Q: The target is the addiction module toxin RelE from Nanoarchaeota: MFTIEYTDKVNKFLDKVKNRDPILYKSIVRKIEQIEESPYRFKPLRYDLKHYRRVHVKEPFVLVYKIDEKNRKIIIIDIDHHDKIYKKRFE

The starting nanobody, numbered sequentially along its chain, is: QVQLQESGGGLVQAGGSLRLSCAASGRTSNVNGIGWFRQAPGKEREFVATVRRLGDIKVYADFVKGRFTLSRDNAKNMVYLQMNSLKPEDTAVYYCGASQYARIVTRPEDYAYWGQGTQVTVSS

Predicted starting complex, target first:
Amino acid sequence: MFTIEYTDKVNKFLDKVKNRDPILYKSIVRKIEQIEESPYRFKPLRYDLKHYRRVHVKEPFVLVYKIDEKNRKIIIIDIDHHDKIYKKRFE
Amino acid sequence: QVQLQESGGGLVQAGGSLRLSCAASGRTSNVNGIGWFRQAPGKEREFVATVRRLGDIKVYADFVKGRFTLSRDNAKNMVYLQMNSLKPEDTAVYYCGASQYARIVTRPEDYAYWGQGTQVTVSS
């Protein structure tokens, strides 16, 4: 079973959205539950970034996560608008 | 890297109430759940109640039967266990634990961080 860790950006986003957009918040929670159950369920962010995966949440938001198999850890990296996600650099 | 501190234990007569507090400090942004467990002398640590950070989902052990209520104060990084209608059988050391799993977990081995415990004694 994988543990789940959040970046500071994601934690701040979740705190903001919880009351301001409950539908988005619930969508994010549901997707994180699915990620924990089946980490490879959702598509890679890019074909050359196999450890980075993405899932659509409430339009237009995308959630990006990383699988650290060695440490049995999932890192929720970012949640942002679709357009901004695909312009960002991931390593 | 998470420190937990319980408080609010004590001696109370049967039928009475106590409110336990669990204060979390350190790297609390990675805490996905806070659970309460109890341990009576000669017994294993037993699940009492837990709250999942995402969605504020609360789960109680069957023996609670509505007598205990969890609440959270996120601004203070506090979780509270209101214990009402206390019975002598509730006498134990109560521990709060922190989990890094996003799902609800109820086994002690699924909790990575623990407080030192607070004694609750219910006299008949």

All structures and outcomes here are model predictions, so experiments might show different effects on binding.

How does the nanobody fare with N32H/R53I/Y101F, a replacement in each CDR?

A: This variant comes out behind the start in the prediction. Originally, binder N32 hydrogen-bonds to the backbone of target I4, R53 touches target Y6 and hydrogen-bonds to N11, and Y101 rests on target M1, F2 and T3. The variant has no reliable pose, so the cause is unclear.

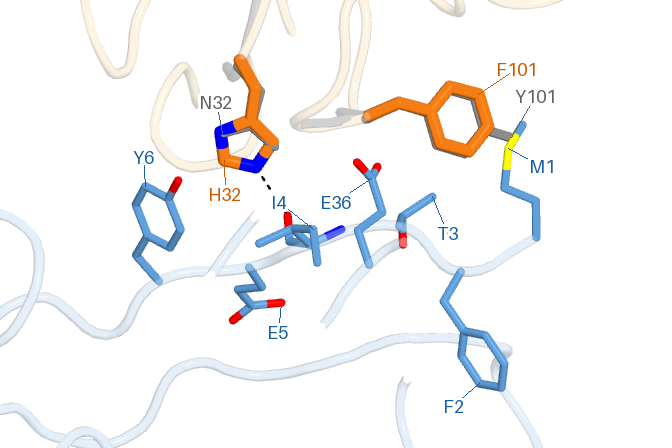
Y101F and N32H near target M1 through Y6, with old side chains gray, new ones orange and target residues blue. Only one of the repeated predictions is pictured each time, with dashes for its possible hydrogen bonds; the description keeps to bonds found in a majority of the models.

Q: What about G55S in CDR2 with Y101G/V105R in CDR3?

A: The calculation disfavors it. In the start, binder G55 makes a backbone hydrogen bond to target Y25, and V105 has no lasting contact. Glycine at 101 removes the ring covering the target's N-terminus, which may hurt, but the variant cannot be placed with confidence.

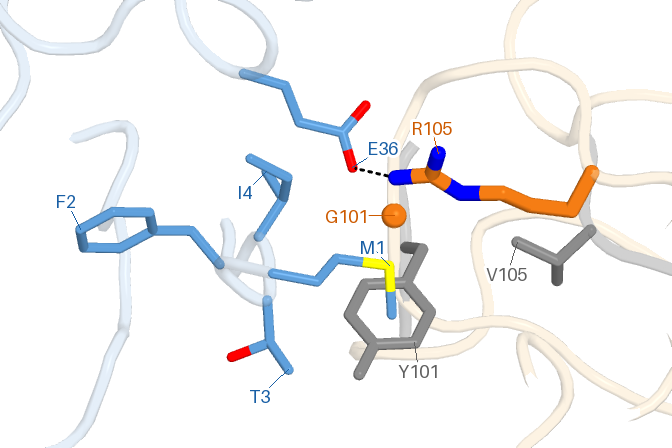
Y101G and V105R with target M1 through I4 and E36.

Q: And N32Y/Y101F/A102F?

A: That is predicted to be very damaging. Binder A102 originally sits against target I4 and makes a backbone hydrogen bond to E36. Rings at binder positions 32 and 102 might crowd this area, though no dependable pose emerges to check that.

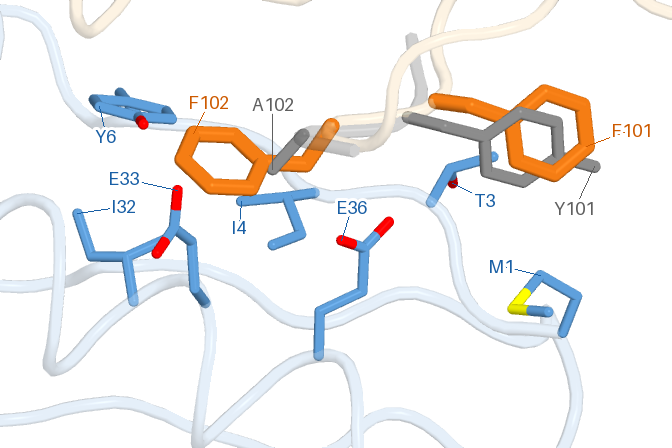
A102F and Y101F with target residues including I4, I32, E33 and E36.

Q: What does G55P do?

A: It is predicted to be tolerated, with little change. Proline gives up the backbone hydrogen bond to target Y25 and leans on V29. Binder L54 leaves target I32 for Y6, L14 and Y25, while framework R72 moves away from the similarly charged target K18. Gains and losses may cancel, and the start remains the best design so far.

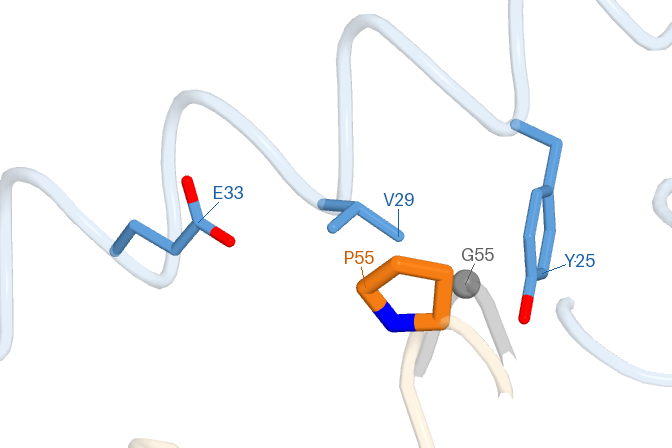
G55P beside target Y25, V29 and E33.

Q: How about G33S in CDR1?

A: It comes out far ahead in the prediction and becomes the best design so far. Neither glycine nor serine here touches the target consistently, but the neighboring binder N32 gains a hydrogen bond to target Y6. Serine is less flexible than glycine and may steady the loop, an indirect effect that the contacts only suggest.

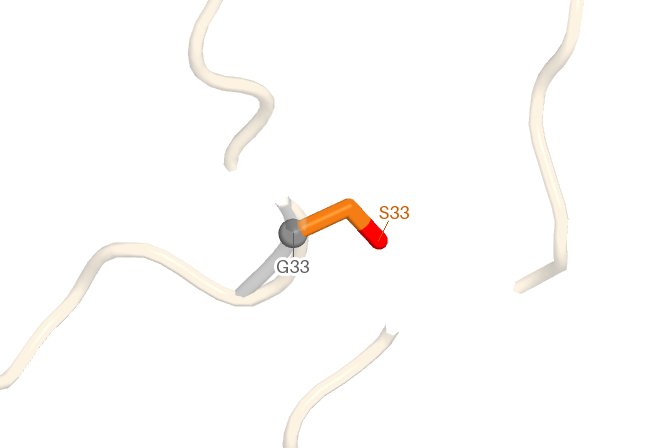
G33S, with no target residue near enough to be drawn.

Q: With S33 in place, what happens with N32F?

A: The calculation strongly disfavors it. Binder N32 both touches target Y6 and hydrogen-bonds to it. Phenylalanine lies against target I4 and Y6 but cannot make that bond, and binder R53 loses its contact with Y6. Although binder A102 gains contact with target E36, added packing seems a poor substitute for the small polar side chain.

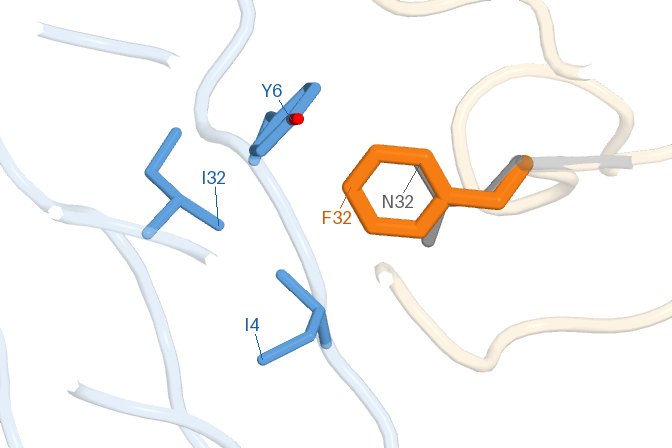
N32F among target I4, Y6 and I32.

Q: And G55L?

A: This replacement is predicted to be advantageous and is carried forward. Leucine keeps glycine's backbone hydrogen bond to target Y25 and adds contact with Y25, K26 and V29. It probably helps by covering a largely nonpolar patch of helix that glycine cannot reach.

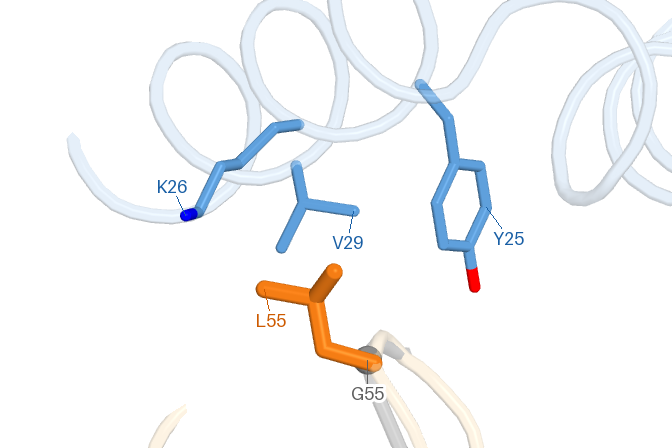
G55L against target Y25, K26 and V29.

Q: What does Q100L change in CDR3?

A: The prediction puts it level with the best design so far, and it is not kept. Like glutamine, leucine touches target T3 and forms a backbone-to-backbone hydrogen bond with I4. That bond needs no particular side chain, which may explain the tolerance.

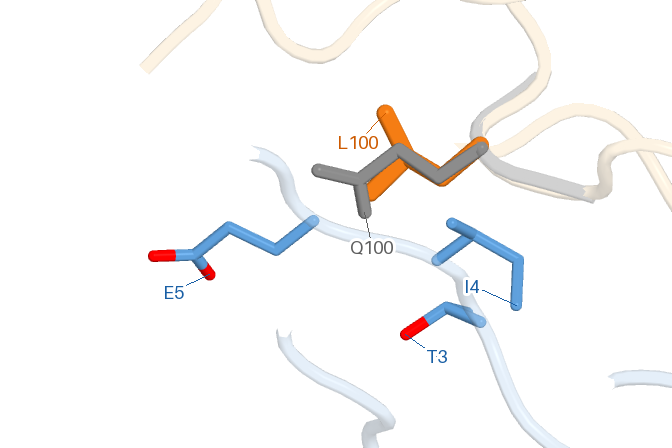
Q100L alongside target T3, I4 and E5.

Q: How does L54K/Y101P/A102Y fare?

A: It falls far behind in the prediction, with no trustworthy pose. Binder L54 previously meets target V29, Y101 covers M1 through T3, and A102's backbone bonds to E36. A charge on a nonpolar patch, a constrained backbone or extra bulk could each be responsible.

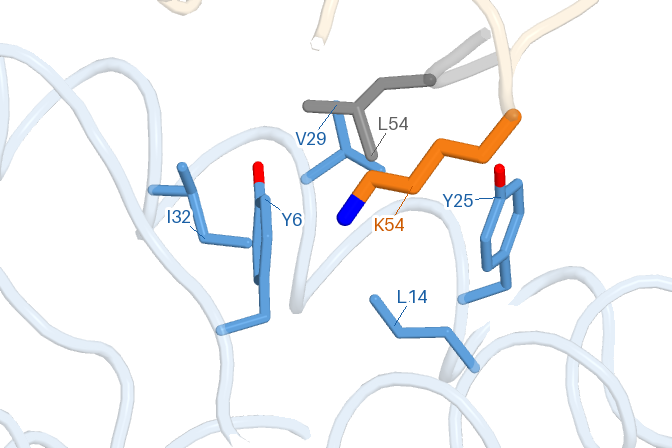
L54K near target Y6, L14, Y25, V29 and I32, with the variant laid onto the earlier design's pose.

Q: What about reversing a CDR2 charge with R53E?

A: It is predicted to be highly damaging. Arginine hydrogen-bonds to target N11, whereas glutamate finds no stable partner and the nanobody shifts. Binder S29 loses its bond to target N11, and binder N30 and N32 lose theirs to Y6. New contacts, including a salt bridge from binder R52 to target E36, apparently cannot compensate. R53 may help hold CDR1 in position.

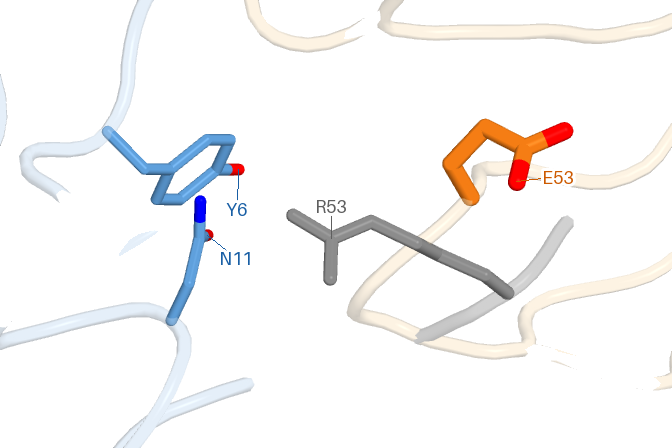
R53E near target Y6 and N11.

Q: And Q100L/Y101F/A102L, all in CDR3?

A: The calculation favors this variant, making it the best design so far. Binder L100 and F101 preserve their predecessors' contacts. L102 keeps the backbone bond to target E36 and also reaches I32 and E33, while binder L54 gains target Y6 and Y25. Better filling at 102 is a plausible reason, and Q100L alone makes little difference, but no variant separates A102L from Y101F.

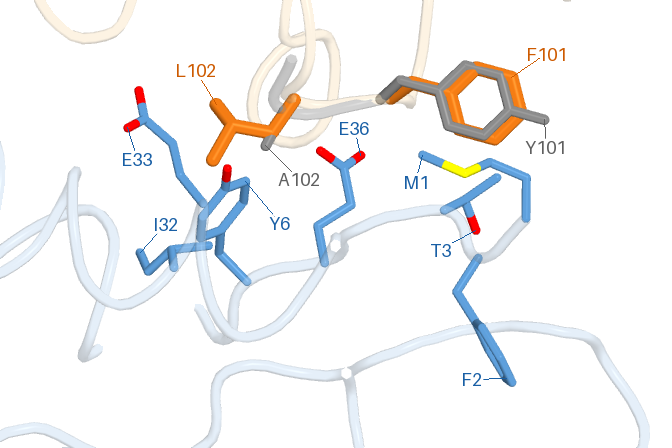
Y101F and A102L with target residues including M1, F2, T3, I32, E33 and E36.

Q: What is the effect of S29G in CDR1?

A: It is predicted to be tolerated without a clear gain, so serine stays. Binder S29 now only grazes target Y6 and N11, while glycine makes a backbone hydrogen bond to N11. This side chain seems to matter little.

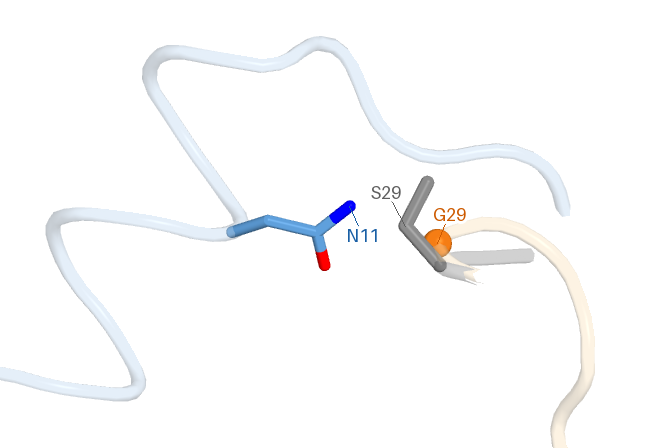
S29G beside target N11.

Q: How does L55P compare?

A: It comes out far behind in the prediction. Leucine's backbone bond to target Y25 and its packing along the helix give way to faint contact with Y25 and V29. Binder L54 also trades target V29 for L14, and R72 leaves target K18. Proline can match glycine here, but apparently cannot replace what leucine adds.

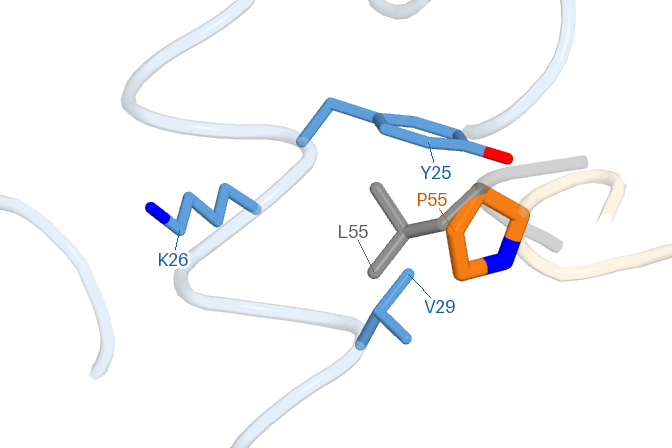
L55P near target Y25, K26 and V29.

Q: And L54V next door?

A: This replacement is strongly disfavored by the calculation. The shorter valine still touches target Y25 and V29 but no longer reaches Y6. The hydrogen bonds from binder R53 to target N11 and from L55 to Y25 also disappear, suggesting that leucine's length and shape help seat the loop.

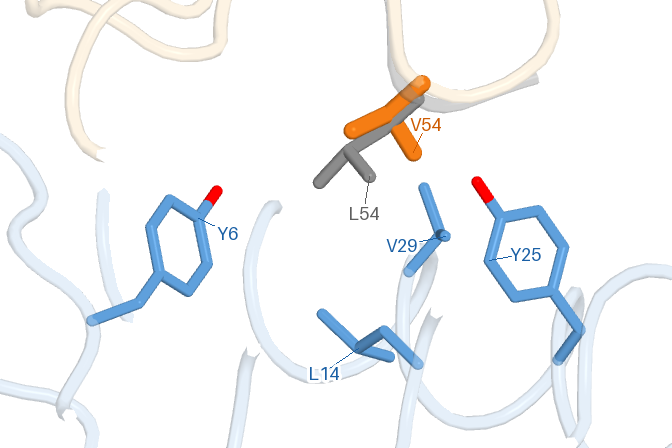
L54V among target Y6, L14, Y25 and V29.

Q: What happens with R53N/L54Y/F101D?

A: The combination is predicted to be severely damaging. It replaces the arginine bonded to target N11, enlarges the leucine between Y6, Y25 and V29, and swaps the ring on the target's N-terminus for a charge. The pose is too uncertain to tell which matters most.

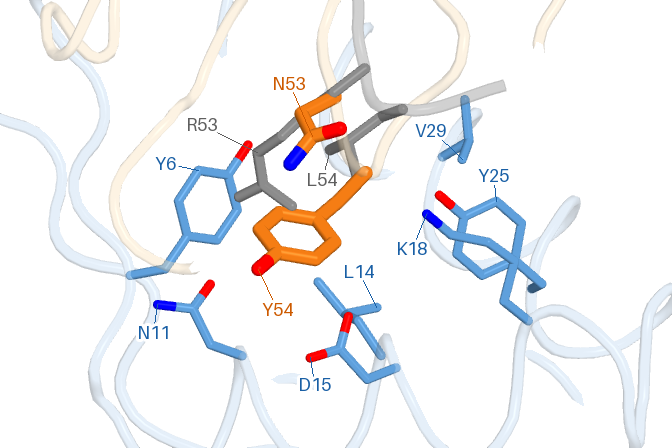
L54Y and R53N with target residues including Y6, N11, L14, Y25 and V29.

Q: What about R52N in CDR2?

A: It comes out behind in the prediction. Arginine forms a salt bridge with target E33, while the shorter, neutral asparagine has no persistent contact. The loop's contacts rearrange: binder R53 loses target N11, L54 takes over the backbone bond to Y25 from L55, and L55 meets E33. The salt bridge probably helps orient CDR2.

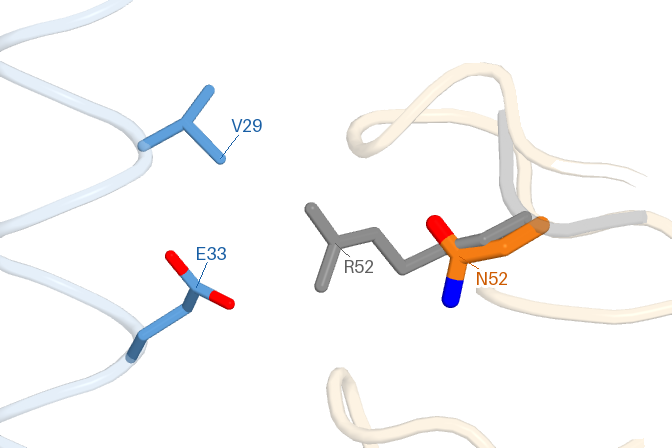
R52N near target V29 and E33.

Q: And L55Y?

A: The calculation disfavors it. Tyrosine covers target Y25, K26 and V29 as leucine does, but the backbone bond to Y25 is lost, as is binder L54's contact with that residue. The larger ring may keep the loop from settling as closely.

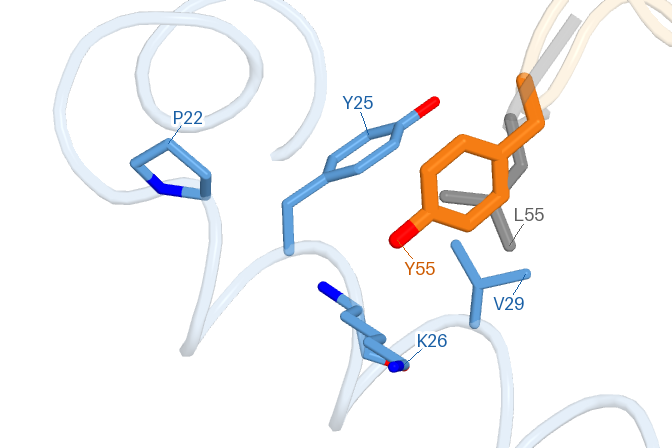
L55Y with target P22, Y25, K26 and V29.

Q: Which design is best overall?

A: The one carrying G33S/G55L/Q100L/Y101F/A102L, which comes out far ahead of the start in the prediction and has a confidently modelled interface.

Its sequence is: QVQLQESGGGLVQAGGSLRLSCAASGRTSNVNSIGWFRQAPGKEREFVATVRRLLDIKVYADFVKGRFTLSRDNAKNMVYLQMNSLKPEDTAVYYCGASLFLRIVTRPEDYAYWGQGTQVTVSS

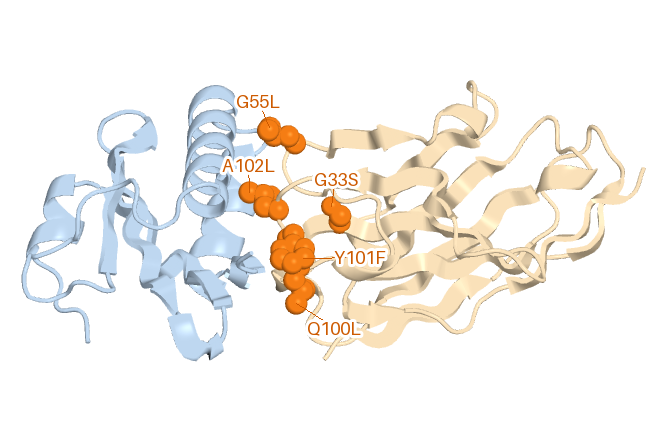
The whole final complex, with the target pale blue, the binder pale orange and side chains that differ from the start as orange spheres.

Q: What does this target want from a binder?

A: The predictions favor leucines at binder positions 54 and 55, covering target Y6, Y25, K26 and V29. Beside them, long, positive side chains suit the polar partners, with binder R52 pairing with target E33 and R53 with N11. In CDR1, they favor a small hydrogen-bonding residue at 32 facing target Y6, and serine over glycine at 33, probably for loop support.

In the favored CDR3, binder position 100 accepts glutamine or leucine while its backbone bonds to target I4. An aromatic ring at 101 covers the target's N-terminus, and L102 reaches target I32 and E33, although their separate contributions are unresolved. Binder L102 and R103 both make backbone hydrogen bonds to target E36.

The predictions argue against replacing the CDR2 arginines with the neutral or acidic residues tried, shortening L54, exchanging L55 for proline or tyrosine, or putting a bulky ring at binder position 32. Extra nonpolar contact appears to help when the surrounding hydrogen bonds survive.